Side-chain swaps in a minibinder against a bacterial RpiB/LacA/LacB family sugar-phosphate isomerase

Target: MRIGVASDHGGFDLKVKLVALLKTAGYEVKDFGAYQLNTDDDYPDFVIPMSEAVANGEISRGVAICGSGVGACIAANKIAGVRSALITDSFSARQGVEDDNMNIMCLGGRITGSALAGELVQIFINARFKNEERFLRRLNKVSVLERNKD

Starting binder: DDDDDDFDDELELALELQQNERQLATLGLMYLYLKEQLREAKEASSSSSSSKSSEEEKQYEKRLEKIIEEVEEEYREARKKVRRIREELERMRQ

Structure prediction before any mutation:
Amino acid sequence: MRIGVASDHGGFDLKVKLVALLKTAGYEVKDFGAYQLNTDDDYPDFVIPMSEAVANGEISRGVAICGSGVGACIAANKIAGVRSALITDSFSARQGVEDDNMNIMCLGGRITGSALAGELVQIFINARFKNEERFLRRLNKVSVLERNKD
Amino acid sequence: DDDDDDFDDELELALELQQNERQLATLGLMYLYLKEQLREAKEASSSSSSSKSSEEEKQYEKRLEKIIEEVEEEYREARKKVRRIREELERMRQ
Repeated sequence: MRIGVASDHGGFDLKVKLVALLKTAGYEVKDFGAYQLNTDDDYPDFVIPMSEAVANGEISRGVAICGSGVGACIAANKIAGVRSALITDSFSARQGVEDDNMNIMCLGGRITGSALAGELVQIFINARFKNEERFLRRLNKVSVLERNKD
Repeated sequence: DDDDDDFDDELELALELQQNERQLATLGLMYLYLKEQLREAKEASSSSSSSKSSEEEKQYEKRLEKIIEEVEEEYREARKKVRRIREELERMRQ
């Protein structure tokens, strides 16, 4: 499983910590930036390329981080094939994958501490979509909107 | 009645301990890997042929050192919490 990570300055430190955790756990990680702390950077410059890589299958799951996580989530969801959510708790980290096939988890670098974020990412990566008819039906209703925008 | 309350209290504390032990392990793994990353970053700086990349590498190293200090502090705090919970559980079981 290849994991993508992306952040602006608001998520930079948390991203560095999460990359460390993921690599120690043996995952292949691709870092889409930022690569340096730059307080003037913009989260779409990093989140959008990672989201495109998730959508095209190059990356299995992504973690996007900005100050609150809100903007990263908005930007990621504009990419067809992405199912992104701002996650602050272990239930949503698991249920988002199991029921909604979430493929990008968003965090706020100013909101979620290192230990909790590490737990949430591990739950997210280890969860699997249940692949039940009711979940597929609901997802299809949402995905139709993406096809019409092209 | 009192026996039921004691059981529930002990269970809640044991679950809290388990959660804090997972967090401690997470912080420890972050710390160890980040220390390795810092060492590798310093070795790469020594091998660089460009003075411009040296300045960016030094800034990254300084940021990495700050991150490591934060993780170490969080680890020490989590370790104290785990110790406190373990002591309370031991006391409850005597």

All structures and binding effects described here are predicted by computation, and none has been measured experimentally.

1. Gln23Ile + Tyr33Asn. In the binder's first helix, Gln23 rests on target Ala115, and Tyr33 on target Ala20 and Lys23. The mutant is predicted to be neutral, so the starting binder remains the incumbent. Ile23 keeps its contact, while Asn33 trades target Lys23 for a hydrogen bond to target Thr24, suggesting that the aromatic ring is dispensable.

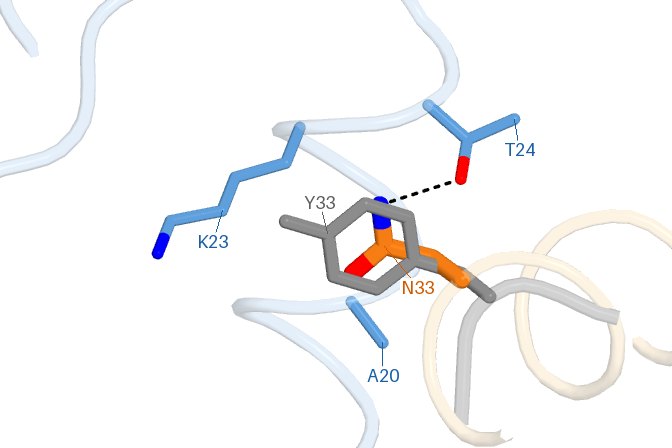
Tyr33Asn beside target Ala20, Lys23 and Thr24, with the old side chain gray, the new one orange and target residues blue. Here and below, any dashes link polar atoms that lie close in one sampled model; the text counts only contacts that most of the models share.

2. Gln19Ser + Leu34Gln. Both lie in the first helix, where Gln19 grazes target Glu119 and Leu34 packs against target Val16 and Ala20. The pair is predicted to be strongly deleterious. Ser19 still grazes its partner, and Gln34 keeps target Ala20 and hydrogen-bonds to the Val16 backbone. A polar amide may be poor compensation for leucine on this nonpolar patch.

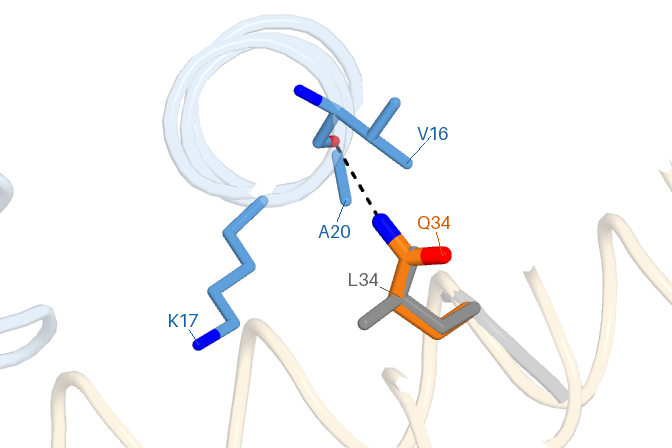
Leu34Gln with target Val16, Lys17 and Ala20.

3. Glu12Asp + Thr26Ile. Glu12 has no stable target contact, while Thr26, in the same first helix, touches target Leu21. This mutant is predicted to be beneficial and becomes the incumbent. Asp12 stays out of contact, but Ile26 reaches target Gly118 and Glu119 as well as Leu21. Although not tested alone, the larger nonpolar side chain probably helps by filling the space that glycine leaves open.

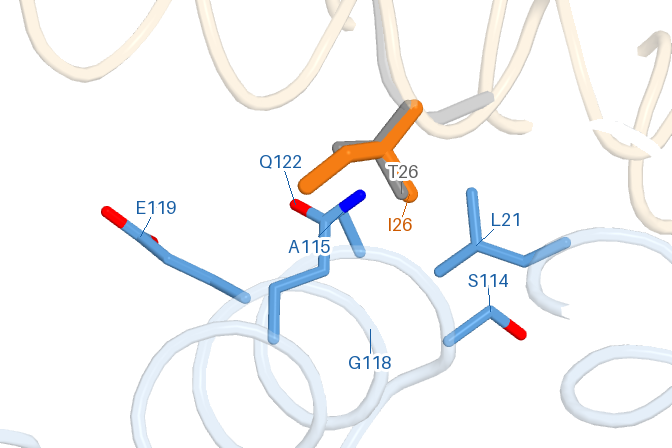
Thr26Ile among target Leu21, Ser114, Ala115, Gly118, Glu119 and Gln122.

4. Ile67Met + Glu74Thr. From the second helix, Ile67 covers target Asp13, Val16 and Lys17, and Glu74 forms a salt bridge with target Lys17 and a hydrogen bond to Ser114. The predicted effect is strongly deleterious. Met67 retains all the packing partners, whereas Thr74 merely brushes target Ala115. Loss of the glutamate's reach and charge is a plausible cause, though methionine may also fit less well.

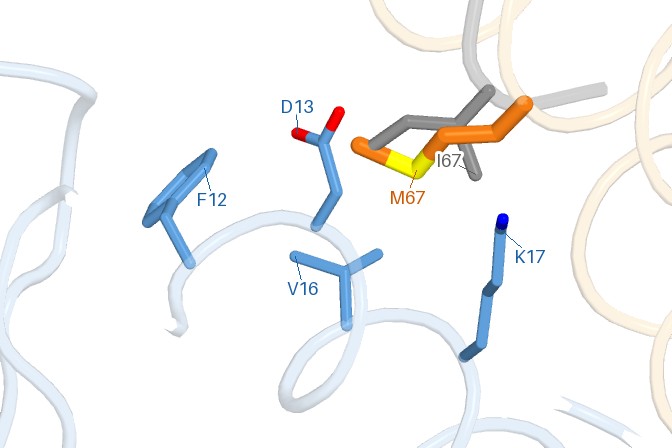
Ile67Met with target Phe12, Asp13, Val16 and Lys17.

5. Leu34Met + Leu64Pro. Leu34 now packs on target Ala20, and Leu64, in the second helix, only skims target Val16. Together the swaps are predicted to be neutral, and neither is kept. Met34 touches target Lys17 and Ala20, consistent with a preference for nonpolar side chains here. Pro64 has no lasting contact, and proline's tendency to disrupt helices brings no evident net cost.

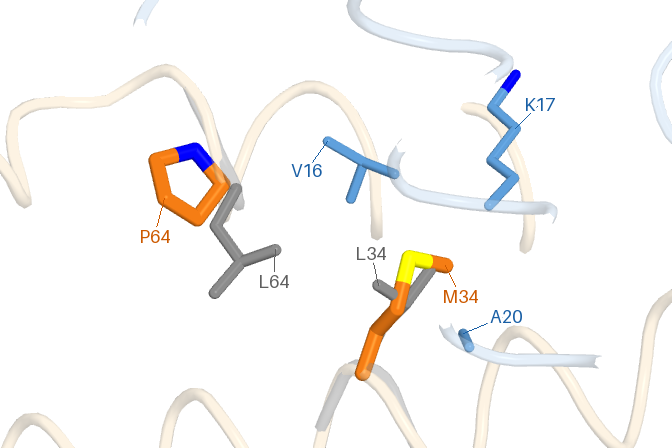
Leu34Met and Leu64Pro with target Val16, Lys17 and Ala20.

6. Glu56Val + Ile67Tyr. In the second helix, Glu56 lightly touches target loop residue Gln36, and Ile67 lies on target Asp13, Val16 and Lys17. The combination is predicted to be deleterious. Val56 loses contact, while Tyr67 keeps its partners and hydrogen-bonds to target Asp13. Binder Lys66 gains a salt bridge to that aspartate, binder Glu70 no longer crowds it, and the binder's Leu29 backbone hydrogen-bonds to target Thr24. These seemingly favorable contacts leave the result unexplained.

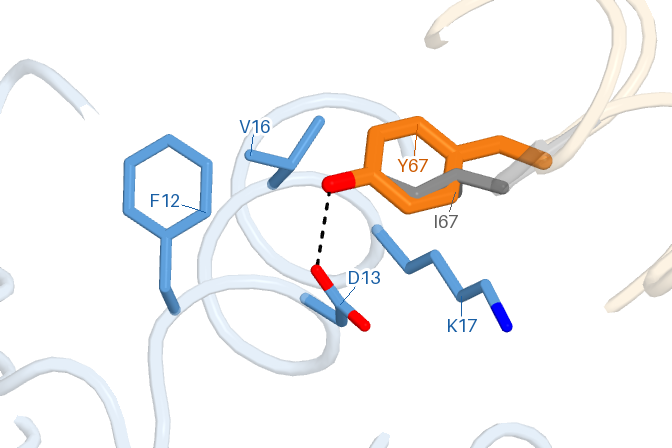
Ile67Tyr with target Phe12, Asp13, Val16 and Lys17.

7. Ile26Phe + Leu29Phe. Ile26 contacts target Leu21, Gly118 and Glu119, and Leu29, one turn along, contacts target Leu21 and Thr24. The prediction for this pair is strongly deleterious. Both rings keep those partners, and Phe26 adds target Gln122. No contact is lost, but one or both rigid rings may be too bulky to settle around target Leu21.

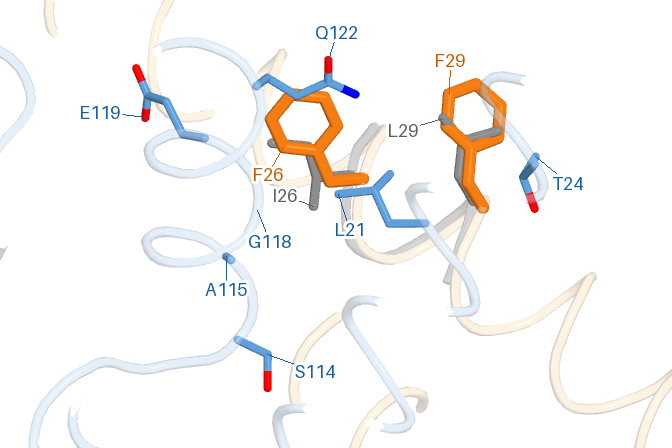
Ile26Phe and Leu29Phe with target Leu21, Thr24, Ser114, Ala115, Gly118, Glu119 and Gln122.

8. Gln23Phe + Leu29Met. Gln23 packs on target Ala115 and now hydrogen-bonds to Glu119, while Leu29 sits against target Leu21 and Thr24. Predicted to be beneficial, this mutant replaces the incumbent. Phe23 gives up the hydrogen bond but spans target Ala115, Leu116 and Glu119. Met29 adds target Ala25, and its backbone hydrogen-bonds to target Thr24. Broader nonpolar coverage probably helps, though the two contributions cannot be separated.

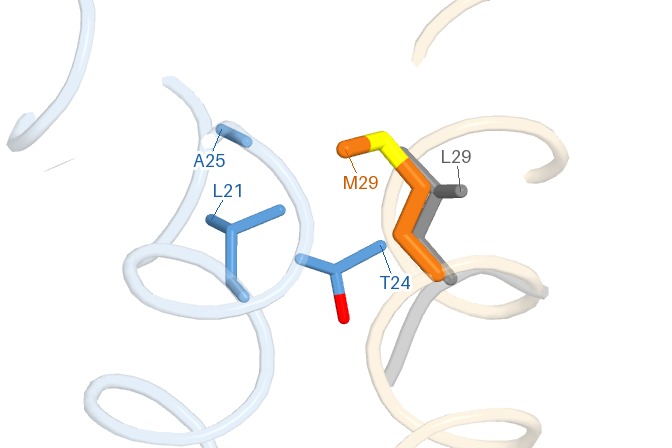
Leu29Met with target Leu21, Thr24 and Ala25.

9. Ile26Gly + Glu74Ser. Ile26 bridges target Leu21, Gly118 and Glu119, and Glu74 hydrogen-bonds to target Ser114. The swaps are predicted to be strongly deleterious. Neither new residue holds a contact. Binder Arg22 loses its salt bridge to target Glu119, and binder Phe23 leaves target Leu116 and Glu119, while binder Met30 and Tyr33 gain target Ala20 and Thr24, respectively. The first helix appears to shift once its anchor is removed.

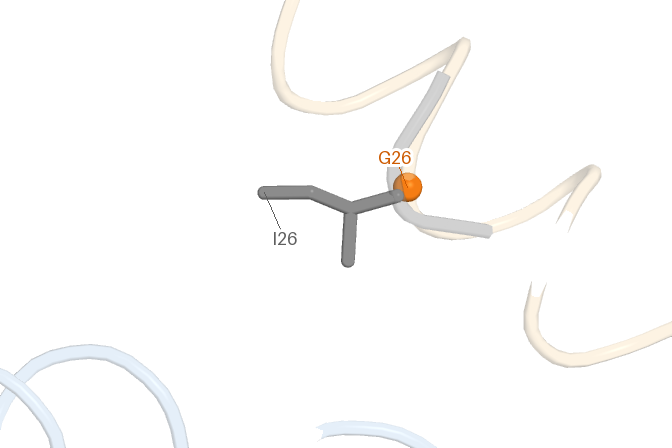
Ile26Gly, with the old binder superimposed on the new pose and no target residue near enough to draw.

10. Ile26Leu + Leu27Gln. Ile26 again starts on target Leu21, Gly118 and Glu119, and neighboring Leu27 on target Ala115. A strongly deleterious effect is predicted. Leu26 reaches only target Leu21, Gln27 disengages, and binder residues 22, 23, 30 and 33 change partners as in mutant 9. The recurrence suggests that isoleucine's branching pattern matters beyond its hydrophobicity, although Gln27 may share responsibility.

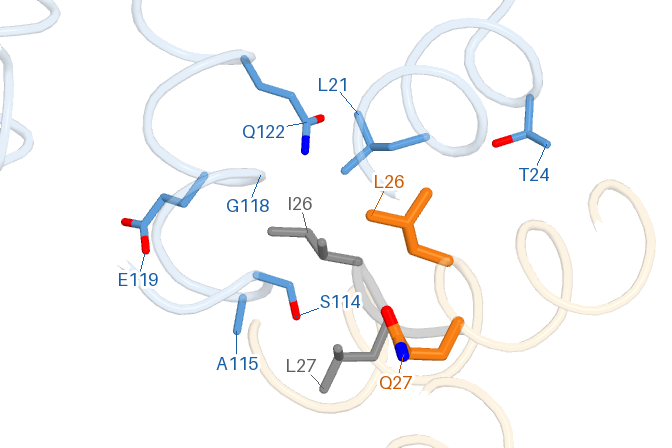
Ile26Leu and Leu27Gln with target Leu21, Thr24, Ser114, Ala115, Gly118, Glu119 and Gln122.

11. Tyr33Asp + Ser49Lys. Tyr33 leans on target Ala20 and Lys23, whereas Ser49, in a binder loop, has no persistent target contact. The mutant is predicted to be neutral and is set aside. Asp33 keeps both partners and Lys49 finds none. As in mutant 1, a small polar residue seems sufficient at position 33.

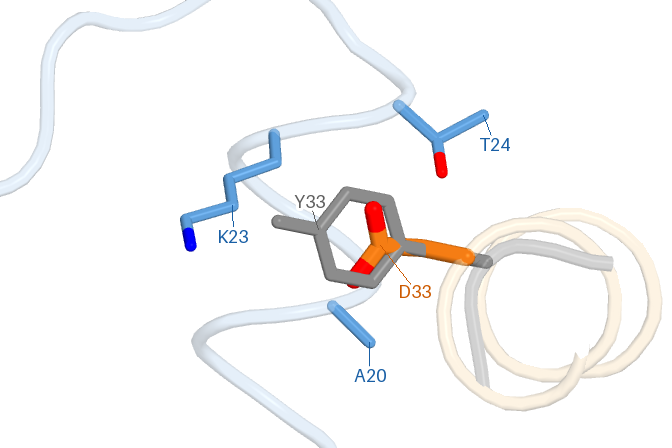
Tyr33Asp with target Ala20, Lys23 and Thr24.

12. Ile67Met + Glu74Arg. Ile67 packs across target Asp13, Val16 and Lys17, and Glu74 bonds to target Ser114. These swaps are predicted to be strongly deleterious. No reliable binding arrangement emerges, so new contacts cannot be assigned. Arginine could be repelled by target Lys17, but Met67 also appears in mutant 4 and cannot be excluded as a cause.

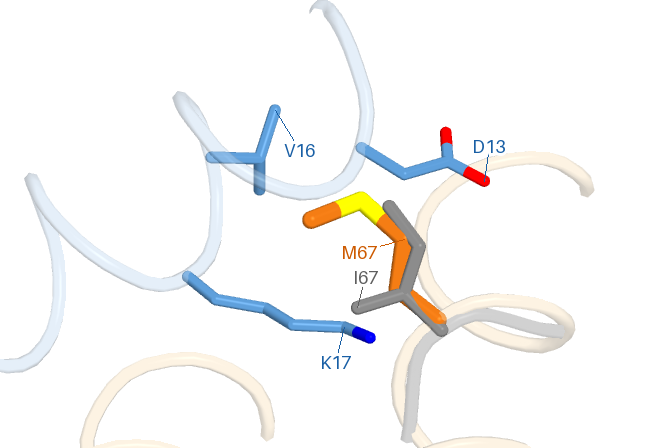
Ile67Met with target Asp13, Val16 and Lys17, the mutant being overlaid on the earlier design's pose.

13. Leu27Glu + Glu70Asp. Leu27 rests on target Ala115, and Glu70, in the second helix, pairs with target Lys17 while lying near the like-charged Asp13. The predicted outcome is neutral, leaving the incumbent in place. Glu27 still packs on target Ala115 and hydrogen-bonds to its backbone and to Ser114, which may offset the lost hydrophobicity. The shorter Asp70 drops the salt bridge and stays near target Asp13.

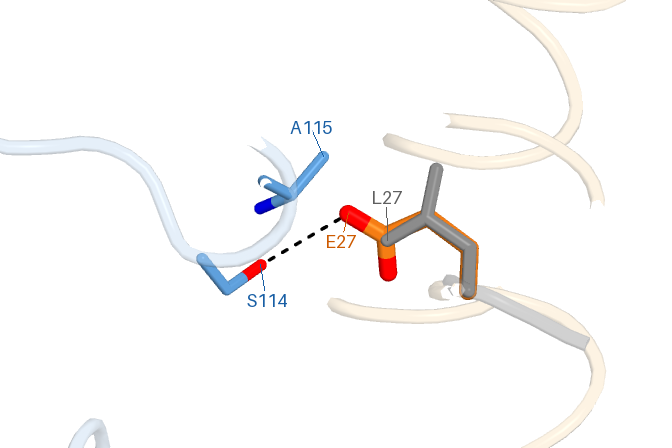
Leu27Glu with target Ser114 and Ala115.

14. Tyr33Leu + Val71Trp. Tyr33 touches target Ala20 and Lys23, and Val71, in the second helix, packs against target Lys17. This pairing is predicted to be strongly deleterious. The model cannot place the binder with confidence. Because position 33 has tolerated other residues, crowding by the much larger tryptophan is the likelier explanation.

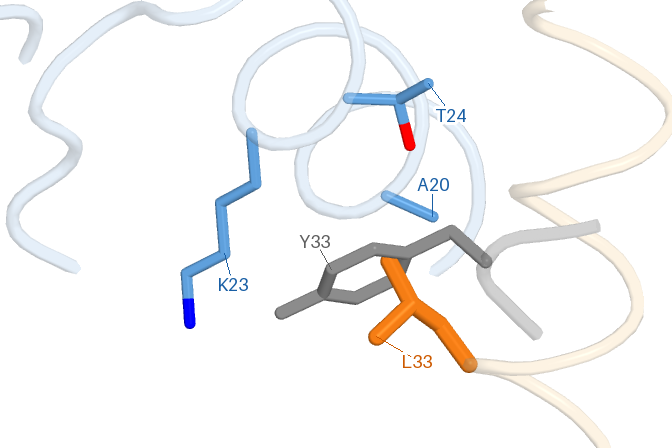
Tyr33Leu with target Ala20, Lys23 and Thr24.

15. Lys62Glu + Arg86Lys. Neither of these second-helix residues makes a stable target contact. The swaps are predicted to be neutral and are not retained. Both replacements also stay clear of the target, which probably explains why even a charge reversal is tolerated.

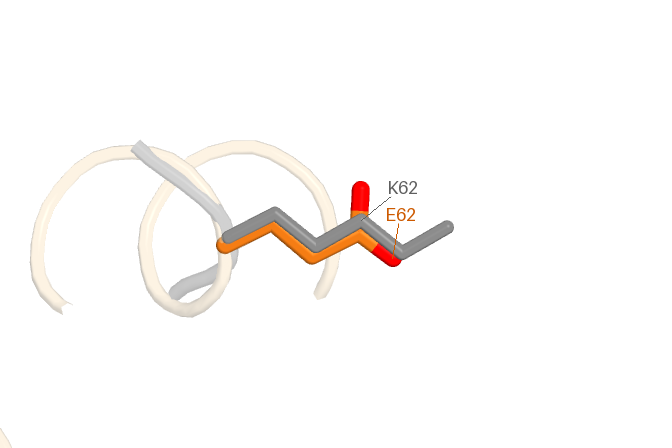
Lys62Glu, with no target residue close enough to be shown.

16. Arg63Lys + Glu70Asp. In the second helix, Arg63 forms a salt bridge with target Asp13 and packs on Leu37, while Glu70 pairs with target Lys17 and lies near Asp13. Here the prediction is neutral, and the incumbent stands. Lys63 preserves the salt bridge and exchanges target Leu37 for Phe12, so either positive residue seems to serve. Asp70 again loses its salt bridge without apparent net cost.

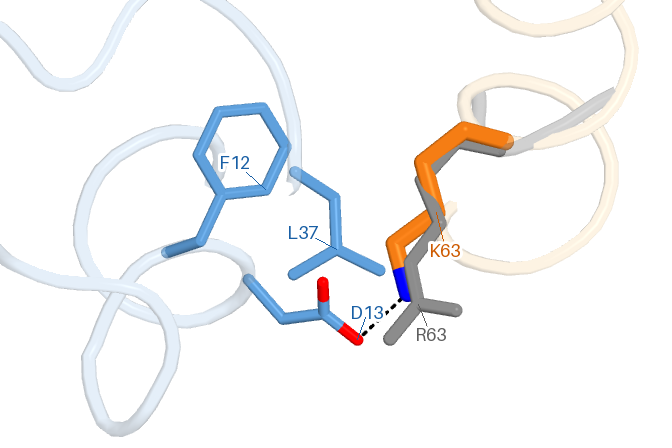
Arg63Lys with target Phe12, Asp13 and Leu37.

The best design is mutant 8, which carries Glu12Asp + Gln23Phe + Thr26Ile + Leu29Met. Its interface is modelled with confidence, and it is predicted to be a large improvement on the starting binder.

Final binder: DDDDDDFDDELDLALELQQNERFLAILGMMYLYLKEQLREAKEASSSSSSSKSSEEEKQYEKRLEKIIEEVEEEYREARKKVRRIREELERMRQ

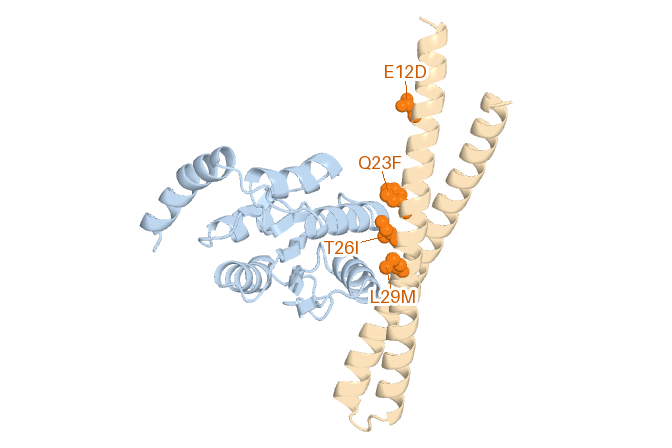
The final complex, with the target pale blue, the binder pale orange and side chains that differ from the start as orange spheres.

The predictions favor a close-fitting, largely nonpolar first helix over target Leu21, Ala115 and Gly118. Binder position 26 appears central and is best served by isoleucine, flanked by Phe23 and Met29, with Met30 also on target Leu21 and Arg22 paired with target Glu119. Binder position 34 suits leucine or methionine, position 27 accepts leucine or a hydrogen-bonding glutamate, and position 33 tolerates small polar residues.

On the second helix, they favor a positive residue at 63 facing target Asp13, Ile67 and Val71 against target Lys17, and Glu74 reaching target Ser114. The salt bridge from binder Glu70 seems optional.

Because swaps come in pairs, the cautions are inferences. The predictions argue against glycine, leucine or phenylalanine at binder position 26, phenylalanine at 29, glutamine at 27 or 34, methionine or tyrosine at 67, tryptophan at 71, and short or positive side chains at 74. Additional contacts alone do not ensure better predicted binding.